Side-chain swaps in a minibinder against a methanogen cofactor biosynthesis protein

A histidine sits on one of the helices of this target site, with a side chain that offers both a flat ring to pack against and nitrogens to hydrogen bond with. The target is a dinitrogenase iron-molybdenum cofactor biosynthesis domain-containing protein from Methanobacteriales, and the binder is a helical miniprotein of 67 residues.

Target sequence: MKIAIASQGREIESQTSDLFGRSRDFIILKMVDDKIITIESVENPFRKDKAAGNLAAQFLAGENINILITGKLGHVALRVLNNASITAYKSHRGTVKQNINLYQQGKLTKLSNLQAGFPTGK

Starting binder: SLEIMKRIFEEILTPKDKILIRYLAKKAGLTPAEYLLNTPEGADEAAVEKVKGYSEEELEEYVRRNQ

A model of the two together, with the target as the first chain:
């Protein structure tokens, strides 16, 4: 399982990013049986673009990621990620390391899209 | 790039997404691909929230009434 975390820096002690497309780096973990096997940092090449979120989502779609832990994320970017079978979770204020722990404890909220079909709340 | 945005619009977005993005792009005087290339992350959040939970048919009606 590969988990990407939207980050302000390249280390697990870095703060998470408040906005997905403005992340400086994505910290990518390979995990087996809840154990971290590898940690890498990949610089976000699109953080200064107007369409940063959509471009970064397309970039991550090519990285064989299963889970994304991220700050605010646009609807189209989330659709791109879900189309690539990436499940996104909303990060809490704090470090990447803290958010990895929260994810493993099941304490992060899954982000969802606009859905086709019947409206909710009717 | 614009080619990437065109591919996202044509191949990745759902029919319901396409209806909304086409509407927002038209209001901005842009093609859907241009809209996706020029829209900052979260700029469409209010529009998405407004129609969250709409069926495809309800969204088409909303767009028709507001054009």
């Amino acid at each position: 399982m590969k988990i990407a975390i939207a980050s302000q820096g390249r280390e697990i002690e870095s703060q998470t990013s408040d906005l997905f497309g403005r992340s400086r780096d994505f910290i990518i973990l390979k995990m087996v049986d809840d154990k971290i096997i590898t940690i890498e940092s990949v610089e976000n090449p699109f953080r200064k673009d107007k369409a940063a979120g959509n471009l970064a989502a397309q970039f991550l779609a090519g990285e064989n990621i299963n889970i994304l832990i991220t700050g605010k994320l646009g609807h189209v970017a989330l659709r791109v990620l879900n189309n690539a079978s990436i499940t996104a979770y909303k990060s809490h204020r704090g470090t990447v390391k803290q958010n990895i722990n929260l994810y493993q404890q099941g304490k992060l909220t899954k982000l969802s899209n606009l859905q086709a079909g019947f409206p909710t709340g009717k | 790039s614009l080619e990437i945005m065109k591919r996202i619009f044509e191949e990745i977005l759902t029919p319901k997404d396409k209806i909304l993005i086409r509407y927002l792009a038209k209001k901005a005087g842009l093609t859907p691909a241009e809209y996706l290339l020029n829209t900052p992350e979260g700029a469409d959040e209010a529009a998405v929230e407004k129609v969250k939970g709409y069926s495809e048919e309800e969204l088409e009606e909303y767009v028709r009434r507001n054009q």

All structures and effects on binding here come from computation, not experiment. Each mutant is built on the best design so far, which I call the reference, and is compared with it.

1. Versus the reference, E41D is predicted to bind about equally well. In a binder loop, E41 packs against target F20, G53 and L73 and hydrogen bonds to the backbone of target G21 and G74. The shorter aspartate trades all that for a hydrogen bond to the target's G53 backbone. Either acid apparently finds a partner here, and the reference keeps E41.

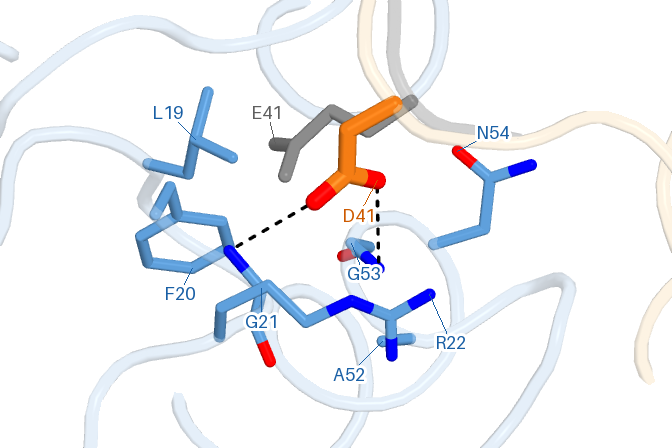
E41D beside target F20, G21 and G53, with the old side chain gray, the new one orange and target residues blue. Each close-up shows one of several predicted models, with close polar atoms joined by dashes; the text goes by what most predictions agree on, which may be fewer bonds.

2. Upon V51K, the complex is predicted to form less readily. Neither residue, in binder helix 4, holds a steady target contact, so the effect looks indirect. The binder shifts, bringing its L59 against target F118 while its V48 leaves target H75, the histidine mentioned above. Valine stays.

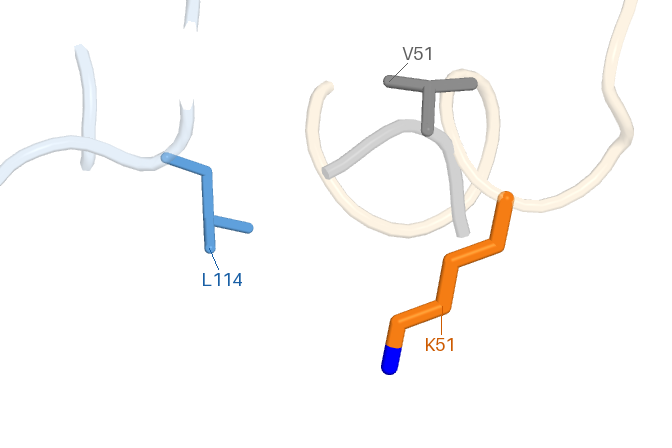
V51K with target L114.

3. If we introduce S55I, we expect much looser binding. This binder loop serine has no steady target contact, yet the mutant cannot be placed on the target with confidence. The contacts don't explain this, though a large hydrophobic group might upset the loop. The swap is dropped.

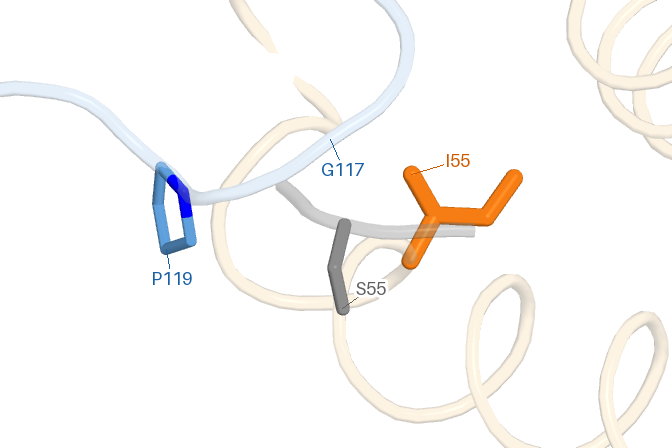
S55I laid onto the earlier design's pose, with target G117 and P119.

4. Compared with the reference, L13Y is predicted to bind far worse. L13, in the loop after binder helix 1, packs against target R79, while the tyrosine version has no reliable docked arrangement. The ring may be too bulky for that spot, so leucine remains.

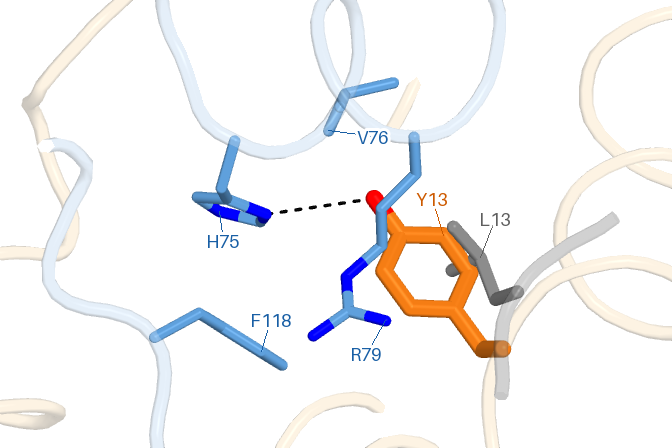
L13Y among target H75, V76, R79 and F118.

5. With S55T, the modelled complex forms about as readily. Like serine, threonine makes no lasting target contact. Given the isoleucine result, this binder position seems to accept a branched side chain that stays small and polar. The reference is unchanged.

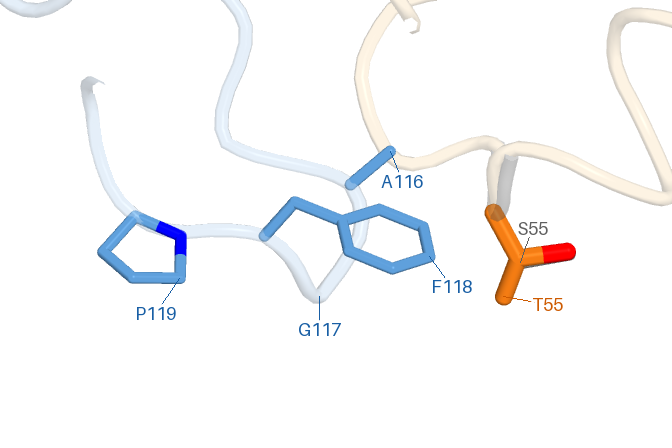
S55T near target A116, G117, F118 and P119.

6. Introduce L13E+L37F, and predicted binding is much looser. In the reference, binder L13 lies against target R79, and L37 in helix 3 only grazes target K50 and A51. A glutamate near an arginine sounds attractive, but no dependable binding arrangement emerges. Either swap could be responsible, and neither is kept.

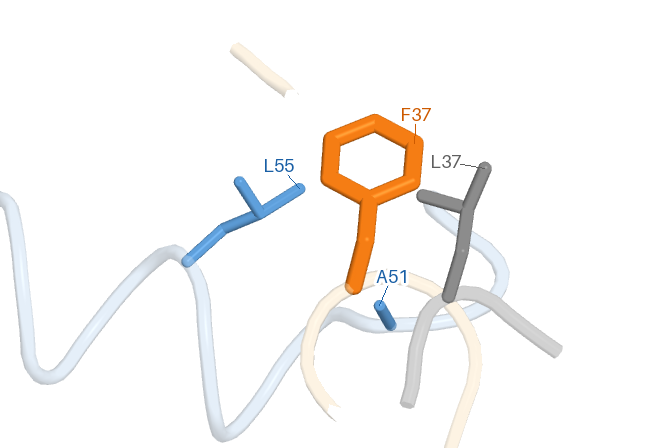
L37F with target A51 and L55.

7. Against the reference, I8F+L36Y binds far worse in the model. In binder helix 1, position 8 moves from target V80 to Q58. In helix 3, position 36 keeps its backbone hydrogen bond to target N54 but stops packing on V76. The binder shifts and gains some contacts, including two with target H75, but loses the hydrogen bond from its D17 to that histidine and the packing of its I4 and T14. Two aromatic rings probably overfill the space over the target's valines, and the pair is discarded.

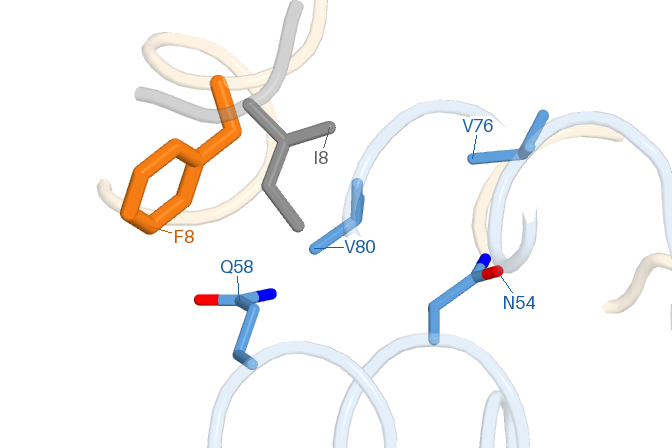
I8F with target N54, Q58, V76 and V80.

8. Upon I8F alone, the complex is expected to form less readily. The ring keeps isoleucine's contact with target V80 and also reaches N54 and Q58, while binder I4 loses Q58. The extra reach seems to come at a neighbor's expense, so I8 stays. The loss is smaller than in the double mutant, suggesting that L36Y added to it.

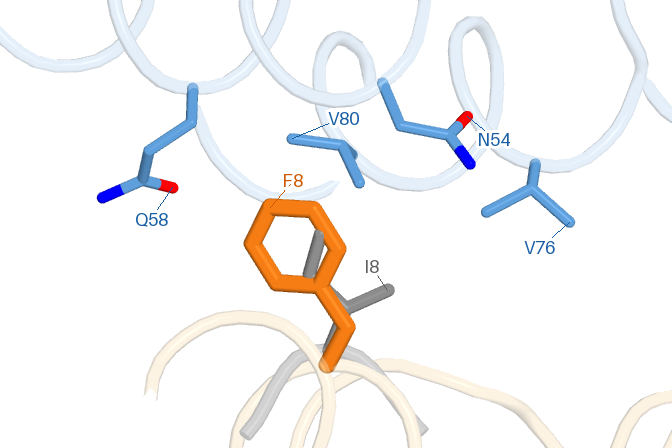
I8F as a single swap, with target N54, Q58, V76 and V80.

9. If we introduce L37E, we expect tighter binding. Both side chains merely brush target K50 and A51, and binder I4 slips off target Q58, so direct contacts don't explain the gain. An acid may suit this edge of the interface better than leucine, with the target lysine nearby, although no salt bridge appears. This becomes the reference.

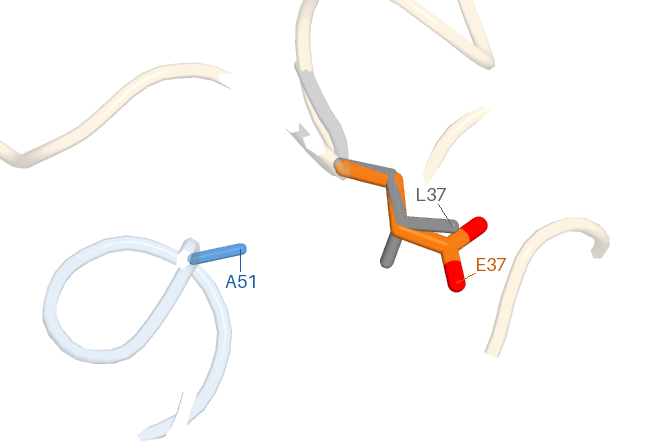
L37E beside target A51.

10. Versus the reference, D17Q is predicted to bind better. In binder helix 2, D17 packs on and hydrogen bonds to target H75 and forms a salt bridge with R79. Glutamine gives up the salt bridge, but hydrogen bonds to both the side chain and backbone of H75 and packs against target H75, R79 and F118. Binder I12 gains a backbone hydrogen bond to target R79, V48 reaches target F118 and I4 regains target Q58, though E41 leaves target F20. A longer amide that both donates and accepts hydrogen bonds appears to be worth more here than the charge. Q17 is carried forward.

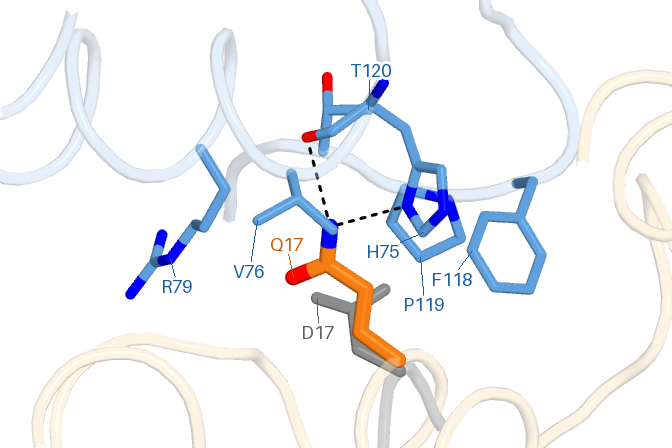
D17Q among target H75, V76, R79 and F118.

11. With K16E, the complex is predicted to form less readily. Both residues pack against target F118 from binder helix 2, but the neighboring Q17 stops packing on target H75 and F118. Binder I4 also leaves target Q58, while E41 returns to target F20. The charge reversal may unsettle the arrangement around Q17, and lysine is retained.

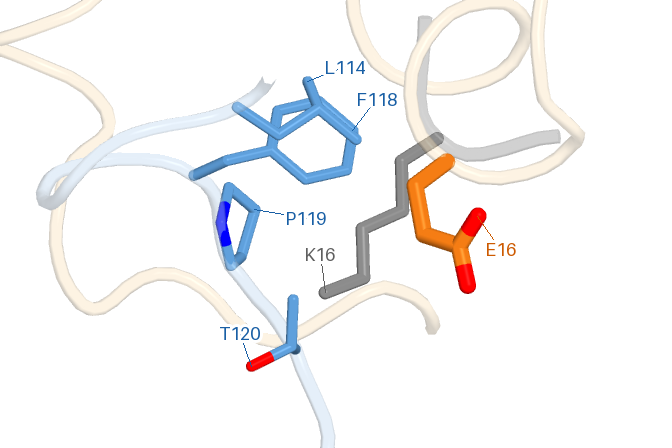
K16E with target L114, F118, P119 and T120.

12. Introduce I4V+E41D, and the computed result is tighter binding. In binder helix 1, I4 rests on target L55 and Q58, which valine hardly reaches. D41 keeps the packing on target L73, adds G53, and hydrogen bonds to the backbone of target G74 in place of G21. E41D was neutral in an earlier background and I4V is untested alone, so neither can take the credit. Both join the reference.

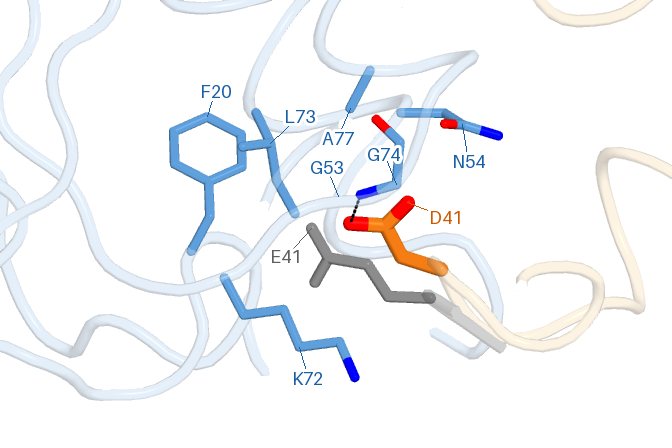
E41D with target G53, K72, L73 and G74.

13. Relative to the reference, M5Q+L20V is predicted to bind far worse. In binder helix 1, methionine's packing on target N54 and L55 gives way to a hydrogen bond with N54. In helix 2, valine loses leucine's contact with target F118, which binder V51 also leaves. Binder V4 settles onto target L55 and Q58, apparently without compensating. Both swaps remove hydrophobic packing, so the blame can't be divided, and both are dropped.

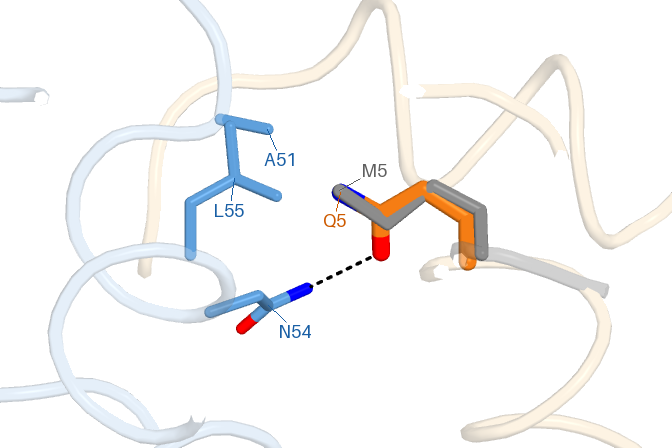
M5Q with target A51, N54 and L55.

14. Upon I21F, the modelled complex forms much less readily. In binder helix 2, I21 packs against target H75, whereas phenylalanine lies on V76. Binder Q17 loses both hydrogen bonds to the histidine, and D41 comes off target G53. The ring probably disturbs the close fit around the histidine, so isoleucine stays.

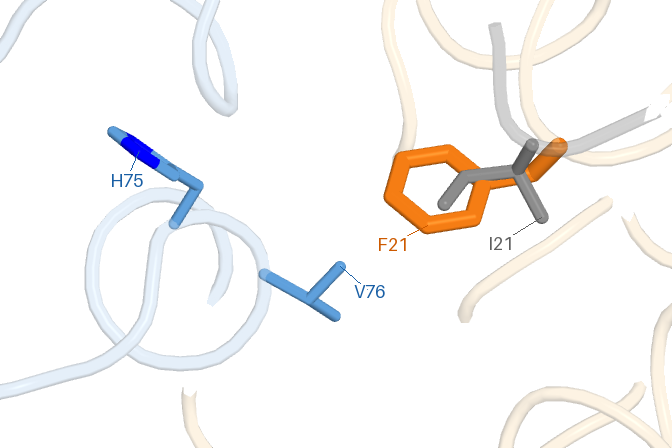
I21F with target H75 and V76.

15. If we introduce E45R, we expect much looser binding. E45 in binder helix 4 forms a salt bridge with target K72, while arginine finds no stable partner and is likely repelled by the lysine. Binder Q17 again loses its hydrogen bonds to target H75, and V51 lifts off target F118. The reference keeps its glutamate.

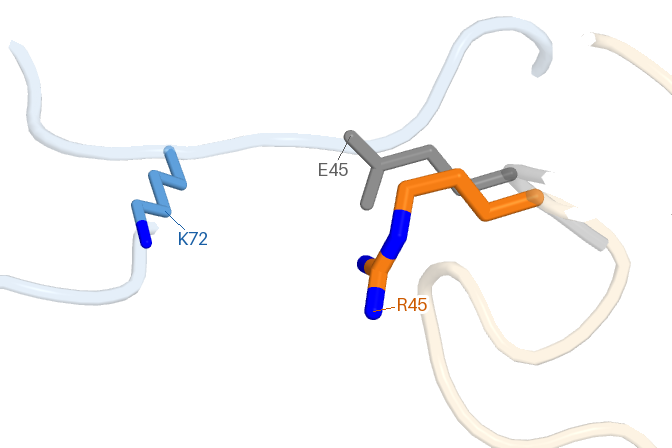
E45R with target K72.

16. Versus the reference, L36Y is predicted to bind far worse. Binder L36 packs on target V76, and with tyrosine there the model reaches no convincing complex. This agrees with mutant 7 and suggests the space suits leucine but not a large ring. The swap is not kept.

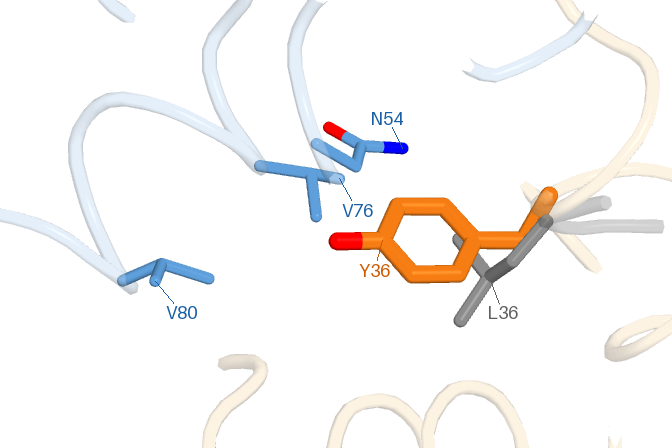
L36Y with target N54, V76 and V80.

The best design overall is mutant 12, carrying I4V+D17Q+L37E+E41D. It is predicted to bind far better than the starting binder, and its interface is modelled with confidence.

Final binder: SLEVMKRIFEEILTPKQKILIRYLAKKAGLTPAEYLENTPDGADEAAVEKVKGYSEEELEEYVRRNQ

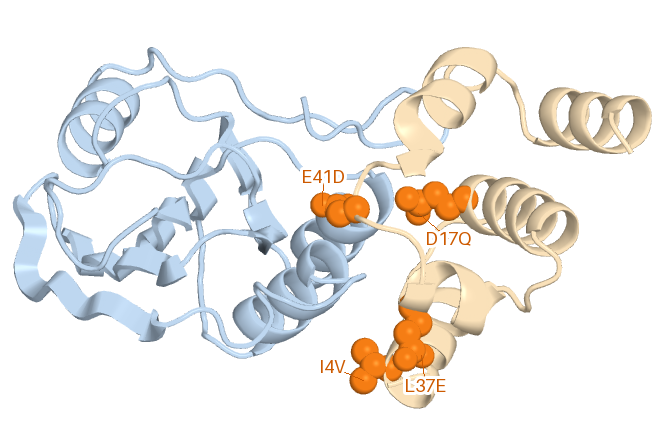
The final complex, with the target pale blue, the binder pale orange and side chains that differ from the start as orange spheres.

The predictions favor a binder organized around target H75. Glutamine at binder position 17 hydrogen bonds to its side chain and backbone, D44 adds another hydrogen bond, and I21 and V48 pack against it. Next to this, the target's V76, R79 and V80 are best met by aliphatic side chains, supplied by binder I8, I12, L13 and L36. Binder L20, V48, V51, L59 and K16 gather around target F118, and M5 covers target N54 and L55.

Acids are favored at binder position 45, opposite target K72, and at 37 on the rim. Position 41 takes either acid against the target's glycine backbones, with aspartate preferred in combination with V4. Position 55 does best small and polar.

The predictions argue against aromatic rings at binder positions 8, 13, 21 and 36, charge reversals at 16 and 45, lysine at 51, and giving up M5 and L20 together.